The chemical problem at this site was how to grip a surface on which long, flexible, charged side chains lie among small hydrophobic ones, so that a binder has to satisfy charges while covering nonpolar atoms. The target was a cyclophilin TM1367-like domain-containing protein from Chloroflexota, and the binder was an antibody Fv. All structures and outcomes described here came from computation; none was measured.

Target sequence: MEGRKIRIEIEGLEFTIEINSTQLADLVWDKLPMEASINLWGDEIYFQTDIEFEPNDLKQVVGIGDVAFWPPGKALCLFFGQTPMSTRDEIRPASGVDVFGKLLVEPKLLKVVKPGQSINLAKVQDLS

Starting Fv: VH: EVQLQQSGVELVRAGSSVKMSCKASGYTSTLTVINWVKQRPGQGLEWIGYNFAGLGYSAYNEKFKGKTTLTVDKSSSTAYMQLRSLTSEDSAVYFCAREVYKDNVFIIEYWGQGTTLTVSS VL: DIQMTQIPSSLSASLGDRVSISCRASQDIYYDLNWYQQKPDGTIKLLIYFADTLQSGVPSRFSGSGSGTDYSLTISNLEQEDIATYFCQQDFYVHETFGGGTKLEIK

The predicted pose of the binder on its target:
């Protein structure tokens, strides 16, 4: 229903994601702002965080535009297409992830990023 | 339904510049990703680049960087391609093509009719 | 850049025949392989996307298959209107690339 928005910047590329109201989403929100260096795995951007969370609902299949947490690497993941584990009909992470948000931009935009680029995440807040 | 109407035939002198247009119309007139493709006479298709409408971002085939500028005017649903420093190698038909998000993939679903460019020495 | 090798470059067949066109990518493109038809008047339309999904309004005699680096387009029961040049295209990587094309003629 109501979704908090996070502004993301990757070297001249700006867009937003919307996160849900789960405990994971709250933990992510409370850690903002964040800065990291991105990694790519097919059409997945991921980067390590210091978030400690034990998800109880891990998905083995995700959708284009999903934003998730990958527990083994304490990583945030943005999915924008096929990964090396994907099948014809399913986009698959390396292992189970906890989906907590979605891209509010056309996912194809993310195909232009390169590994090692800086990613910055910050709260989208009203003026006042 | 969706139509991409490209500007007409261009005959220009070598060394000059040209700016072509590609206007979206029909049921959905929103431009999101507009591709540009070159086809020389009797040859295949060569990707030039694409522009994300309204975001001011373009990705280019390295061969066309510096030669080409891709822009979009969202208010008129019109994409533009400018070619500069024209030579005879630029004589070709140039297509615009709109990508759409369909069935969880991006596809080039709609093609313009092409603009024929002839560069004279 | 991803190289797309399309074979054959030209093809001559009879009405009612079944033909296949091969498209090979220099590395995995994860099913993101599309097929286009260019009619003699120069107009281009999408036939098949994401390896094997038929575009709306395209006759069912067209089909696609493949995975990894190897893909094919099959046309069964060739009709006069199928005279065209056919192109494959990968759209997984930013630098999109097309196959060299296959010119189909009906003898």
């Amino acid at each position: 229903m109501e979704g908090r928005k996070i502004r993301i910047e990757i070297e001249g590329l700006e867009f937003t994601i919307e996160i849900n109201s789960t405990q994971l989403a709250d933990l992510v929100w409370d850690k903002l702002p964040m800065e990291a260096s991105i990694n790519l795995w097919g059409d997945e951007i991921y980067f390590q965080t210091d978030i400690e969370f034990e998800p109880n609902d891990l998905k083995q299949v995700v959708g284009i535009g999903d934003v998730a947490f990958w527990p083994p690497g304490k990583a945030l993941c943005l999915f924008f297409g096929q990964t090396p584990m994907s099948t014809r009909d399913e986009i698959r992470p390396a292992s189970g992830v906890d989906v907590f948000g979605k891209l509010l931009v056309e996912p194809k935009l993310l195909k232009v990023v390169k590994p090692g680029q800086s990613i910055n995440l910050a709260k989208v807040q009203d003026l006042s | 339904e969706v139509q991409l109407q490209q500007s007409g035939v261009e005959l220009v002198r070598a060394g000059s510049s040209v700016k072509m247009s590609c206007k979206a119309s029909g049921y959905t007139s929103t431009l999101t990703v507009i591709n540009w493709v070159k086809q020389r006479p009797g040859q295949g298709l060569e990707w030039i680049g694409y522009n994300f409408a309204g975001l001011g971002y373009s990705a280019y085939n390295e061969k066309f960087k510096g030669k080409t500028t891709l822009t979009v005017d969202k208010s008129s649903s019109t994409a533009y391609m400018q070619l500069r420093s024209l030579t005879s190698e630029d004589s070709a038909v140039y297509f615009c093509a709109r990508e759409v998000y369909k069935d969880n993939v991006f596809i080039i679903e709609y093609w313009g009719q092409g603009t024929t460019l002839t560069v004279s020495s | 850049d991803i190289q797309m090798t399309q074979i054959p470059s030209s093809l001559s067949a009879s009405l009612g025949d079944r033909v296949s066109i091969s498209c090979r990518a220099s590395q995995d493109i994860y099913y993101d392989l599309n097929w286009y038809q260019q009619k003699p008047d120069g107009t281009i339309k999408l036939l098949i996307y994401f390896a094997d999904t038929l575009q709306s309004g395209v006759p069912s005699r067209f089909s696609g298959s493949g995975s990894g680096t190897d893909y094919s387009l099959t046309i069964s029961n060739l009709e006069q209107e199928d005279i065209a040049t056919y192109f494959c295209q990968q759209d997984f990587y930013v630098h999109e690339t097309f196959g060299g094309g296959t010119k189909l003629e009906i003898k």

Binder residues are marked HC (heavy chain) or LC (light chain), and residues without a chain label belong to the target. Numbering is sequential along each chain.

In the starting model, Lys108, on a target helix, was surrounded by HC Val33, Tyr50, Phe52 and Phe106 and formed salt bridges with HC Glu99 and LC Asp91. Arg88, on a target loop, met LC Tyr31, Phe50, Asp52 and Thr53.

With HC Asn104→Leu, the first variant was predicted to fall behind the starting design. The asparagine, in CDR-H3, had only grazed Ile64. Leucine might in principle suit such a hydrophobic neighbor, but the variant could not be placed reliably on the target, and so slight an original contact did not explain the loss.

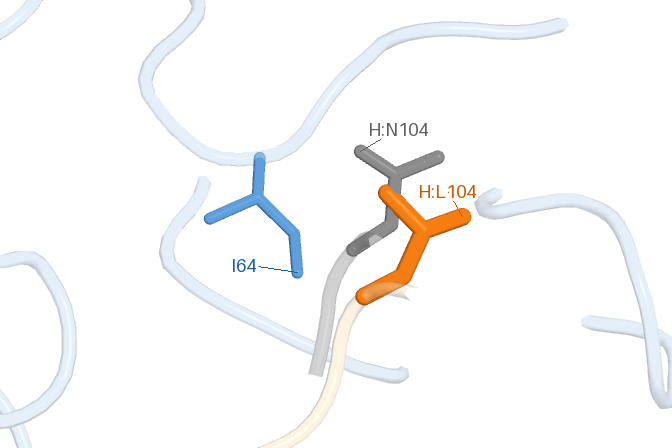
HC Asn104→Leu beside Ile64, with the old side chain in gray, the new one in orange and the target in blue. The close-ups each come from a single predicted structure, whose polar contacts are dashed; a bond that most other predictions lack is treated as absent in the text.

After the paired CDR-H2 swaps HC Tyr50→Asp and HC Ala59→Ile, predicted engagement faded sharply. HC Tyr50 had lain against Lys108, HC Ala59 had made no lasting contact, and the new complex was too uncertain to interpret. Aspartate complements lysine in charge but cannot cover its hydrocarbon stem as a ring can, although either swap could have been responsible.

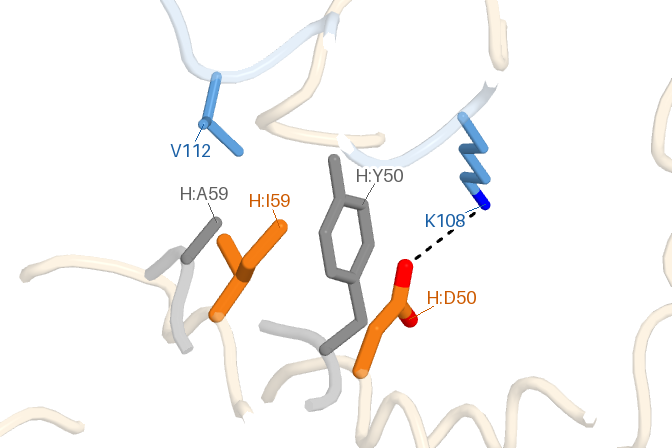
HC Tyr50→Asp and HC Ala59→Ile, shown with Lys108 and Val112.

LC Tyr30→His, set against the starting design, was predicted to bind far more weakly. The CDR-L1 tyrosine had rested on Gln82 and Pro84, and no dependable binding mode emerged with histidine. Proline stacks well on aromatic faces, and the smaller, more polar imidazole was probably a poor substitute.

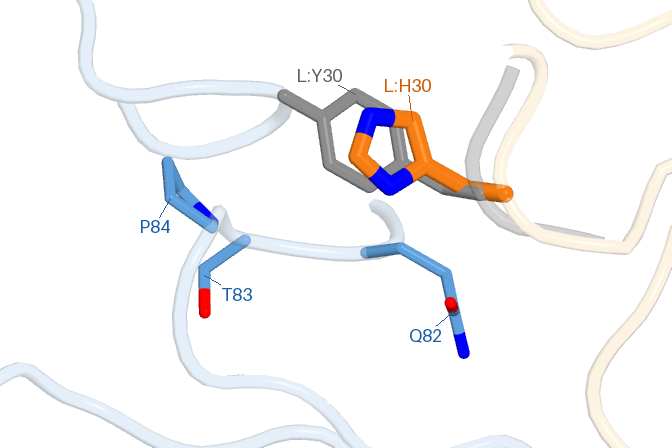
LC Tyr30→His, shown with Gln82, Thr83 and Pro84.

The effect of LC Tyr31→Gly was to weaken predicted binding greatly. This tyrosine had covered Thr87 and Arg88, and the variant's position on the target was uncertain. Glycine removed the entire side chain, presumably uncovering the target loop and perhaps loosening CDR-L1.

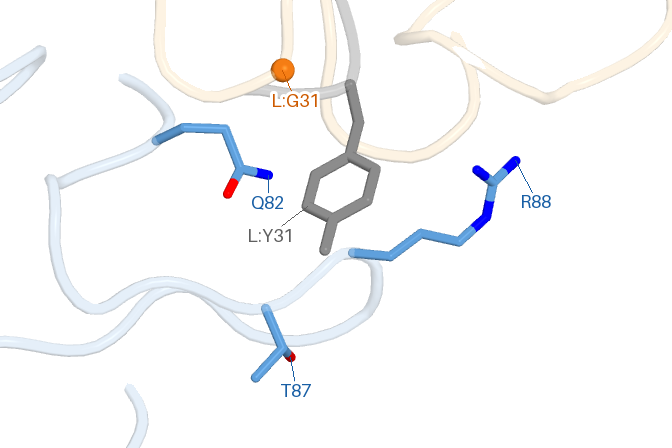
LC Tyr31→Gly, shown with Gln82, Thr87 and Arg88.

When HC Phe106→Tyr was modelled, it came out ahead of the starting design. The CDR-H3 ring still lay against Lys108, and the tyrosine now also hydrogen-bonded to Glu106. The added hydroxyl apparently supplied a donor for the carboxylate without sacrificing any packing. This variant became the best design so far and the basis for the next swaps.

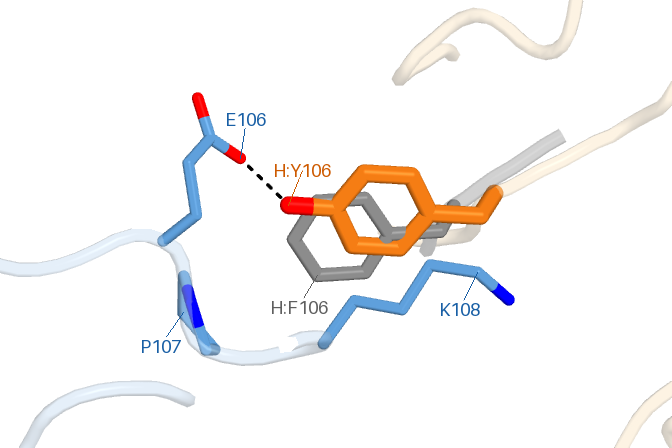
HC Phe106→Tyr, shown with Glu106, Pro107 and Lys108.

With HC Val33→Asp and LC Asp52→Trp together, predicted engagement dropped steeply. The valine had packed against Lys108 from CDR-H1, and the aspartate had formed a salt bridge with Arg88 from CDR-L2. No trustworthy complex was obtained. Putting charge beside the lysine's stem and removing a countercharge from the arginine were both plausible costs, and they could not be separated.

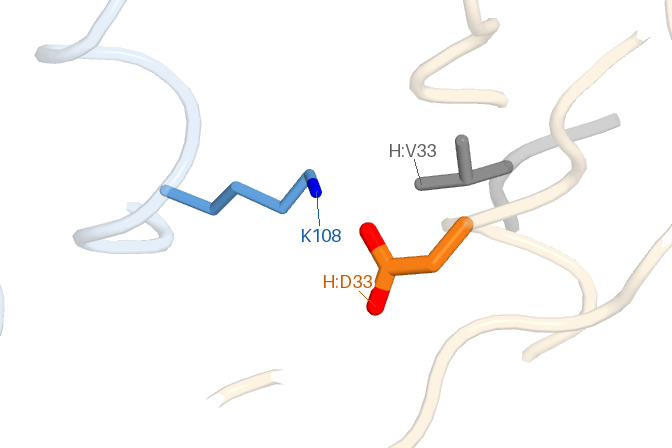
HC Val33→Asp, shown with Lys108.

HC Tyr57→Phe combined with LC Asp32→Asn was computed to be roughly equivalent to the best design so far. Phenylalanine packed on Leu109 and Val112 as the CDR-H2 tyrosine had. LC Asn32 hydrogen-bonded to Gln82, where the aspartate had lacked a steady partner, but Lys108 lost its salt bridge with LC Asp91 and its packing with HC Glu99. Gains and losses may have cancelled, and neither swap was kept.

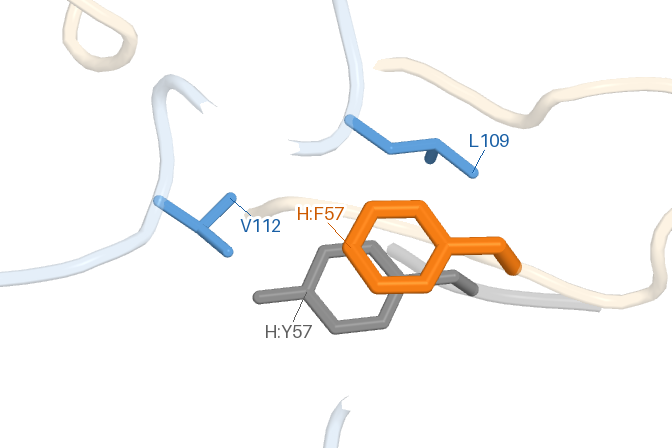
HC Tyr57→Phe, shown with Leu109 and Val112.

What LC Tyr31→Leu did to predicted binding was to weaken it severely. Leucine still touched Arg88 but not Thr87, and LC Tyr30 lost contact with Thr83, although HC Tyr101 gained contact with Ile64. Taken with the glycine result, this suggested that the loop needed a broad, flat side chain and that hydrophobicity alone was insufficient.

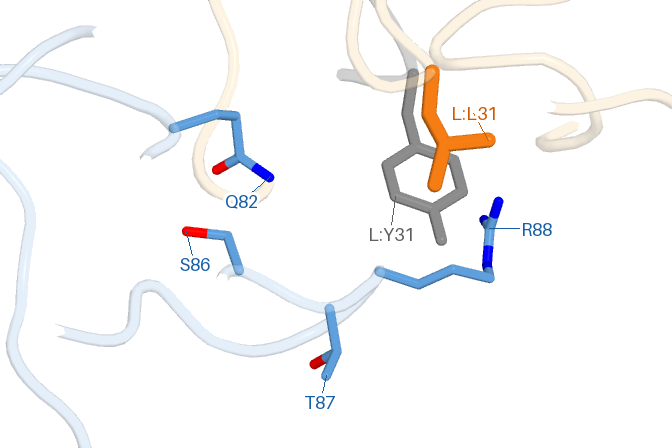
LC Tyr31→Leu, shown with Gln82, Ser86, Thr87 and Arg88.

On modelling LC Phe50→Glu, the variant fell far behind the best design so far. The CDR-L2 phenylalanine had packed on Gln82 and Arg88, with a backbone hydrogen bond to the latter, whereas glutamate gave no well-defined complex. Since LC Asp52 already paired with Arg88, another acid probably offered too little to repay the loss of the ring.

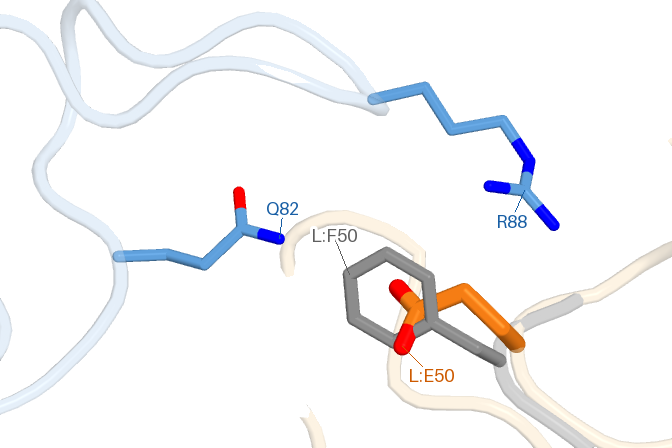
LC Phe50→Glu, shown with Gln82 and Arg88.

For HC Tyr50→Gln with LC Asp52→Tyr, predicted engagement declined. Glutamine only brushed Lys108, where the ring had packed, and LC Tyr52 lay against Arg88 in place of the salt bridge. New packing between HC Tyr106 and Glu106 evidently did not compensate. Both basic residues had lost an interaction, so neither swap could be singled out.

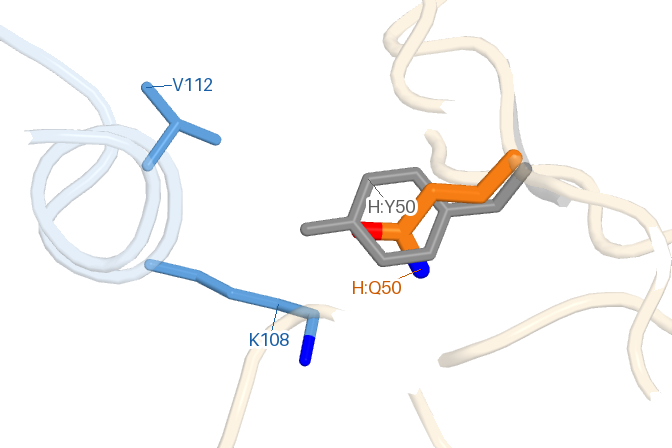
HC Tyr50→Gln, shown with Lys108 and Val112.

HC Tyr50→His with HC Tyr106→Trp was predicted to be much weaker than the best design so far. Both tyrosines had flanked Lys108, and HC Tyr106 had also hydrogen-bonded to Glu106. The variant could not be positioned with confidence. Histidine may have covered too little of the lysine, or the bulkier indole, lacking the hydroxyl, may have fitted poorly.

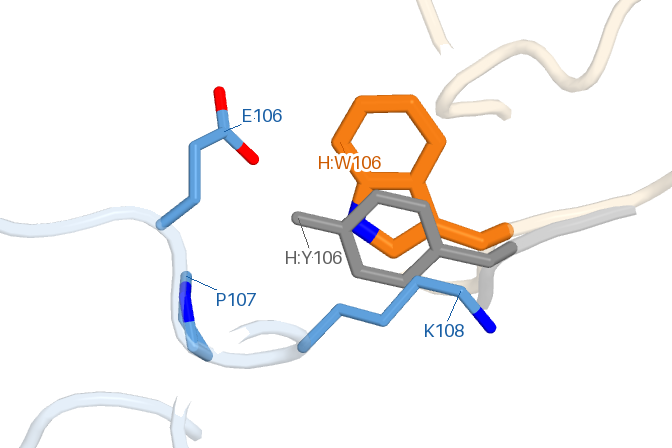
HC Tyr106→Trp, with the variant laid onto the earlier design's pose, shown with Glu106, Pro107 and Lys108.

The effect of HC Leu55→Glu was to strengthen predicted binding. By this stage the CDR-H2 leucine made only marginal contact with Leu109. Glutamate packed on Val105 and Leu109 and hydrogen-bonded to the backbone of Glu106, while HC Tyr101 gained contact with Ile64. Its greater length probably let the methylenes meet the hydrophobic residues while the carboxylate reached a backbone amide. The swap was carried forward alongside HC Tyr106.

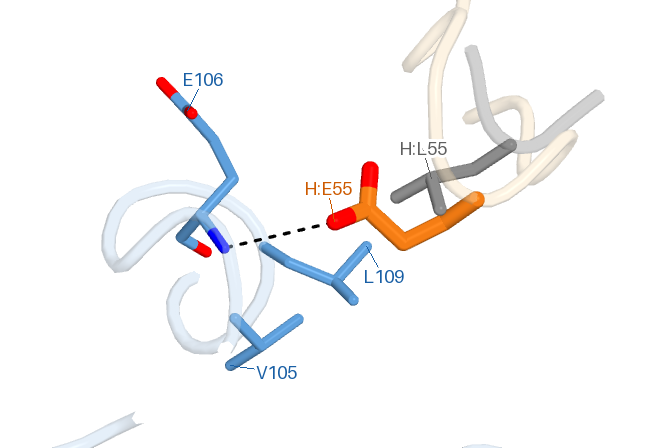
HC Leu55→Glu, shown with Val105, Glu106 and Leu109.

When HC Ile34→Met and LC Tyr31→Trp were modelled together, they came out ahead of the best design so far. HC position 34, in CDR-H1, had no persistent target contact before or after. LC Tyr31 had by then packed only on Arg88, whereas tryptophan spanned Ser86, Thr87 and Arg88. This fitted the apparent need for a broad ring there, but an indirect contribution from methionine could not be excluded. Both swaps were retained.

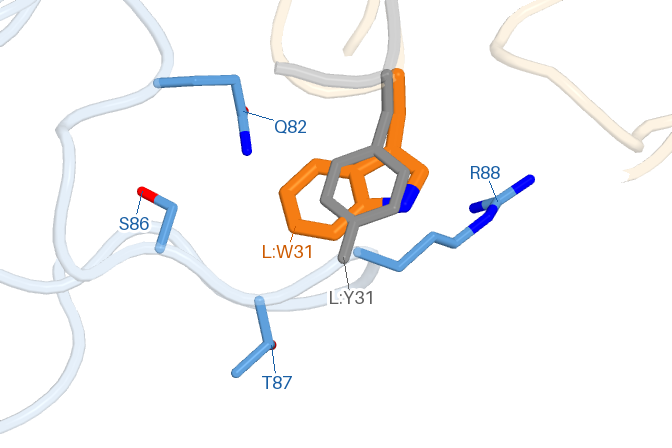
LC Tyr31→Trp, shown with Gln82, Ser86, Thr87 and Arg88.

With HC Tyr57→Phe alone, predicted engagement remained about steady. Either ring packed on Leu109 and Val112, suggesting that the hydroxyl added little against these nonpolar side chains. The tyrosine was left in place.

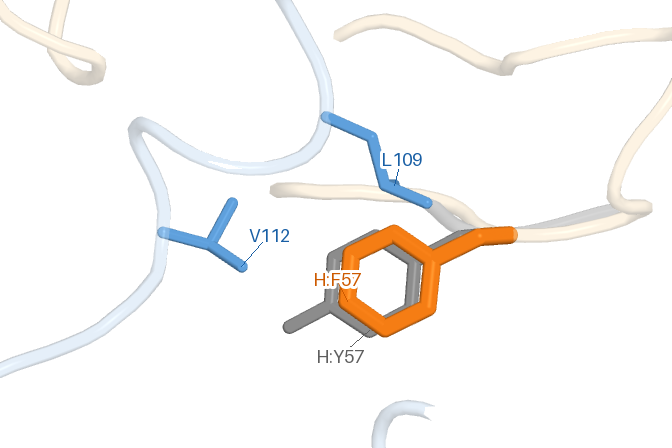
HC Tyr57→Phe, shown with Leu109 and Val112.

The best design overall carried HC Ile34→Met, HC Leu55→Glu, HC Phe106→Tyr and LC Tyr31→Trp. It was predicted to bind far better than the starting Fv, with a confidently modelled interface.

Final Fv: VH: EVQLQQSGVELVRAGSSVKMSCKASGYTSTLTVMNWVKQRPGQGLEWIGYNFAGEGYSAYNEKFKGKTTLTVDKSSSTAYMQLRSLTSEDSAVYFCAREVYKDNVYIIEYWGQGTTLTVSS VL: DIQMTQIPSSLSASLGDRVSISCRASQDIYWDLNWYQQKPDGTIKLLIYFADTLQSGVPSRFSGSGSGTDYSLTISNLEQEDIATYFCQQDFYVHETFGGGTKLEIK

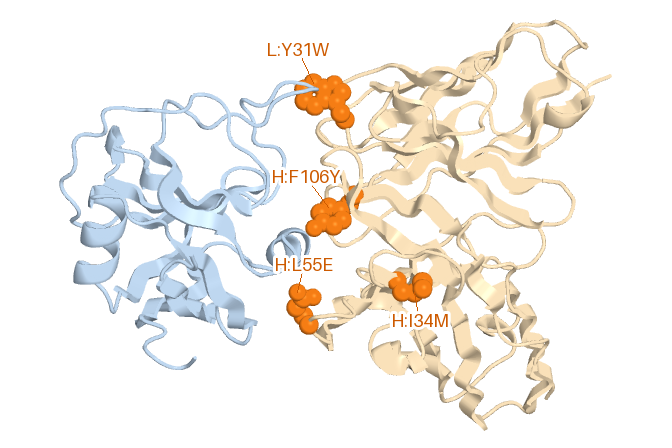
The whole final complex, with the target in pale blue, the binder in pale orange and the side chains that differ from the start as orange spheres.

Overall, the predictions favored enclosing Lys108 and Arg88 with aromatic rings while keeping acidic partners nearby. For Lys108, this meant HC Tyr50, Phe52 and Tyr106 together with HC Glu99 and LC Asp91. For Arg88 and its loop, it meant a large ring at LC 31, LC Phe50 and LC Asp52, with LC Tyr30 over Pro84. At the edge of the helix, the models favored side chains that both packed and hydrogen-bonded to Glu106, namely HC Tyr106 and HC Glu55, while either tyrosine or phenylalanine served at HC 57. LC Phe92 and Val94 also contacted the target around Lys111 but were never varied.

The predictions disfavored histidine at LC 30, glycine or leucine at LC 31, glutamate at LC 50 and leucine at HC 104. Every variant that replaced HC Tyr50 or LC Asp52 also fared worse, although each carried a second swap. Trading a packed ring for an acid merely because the target residue is basic found no support in these models.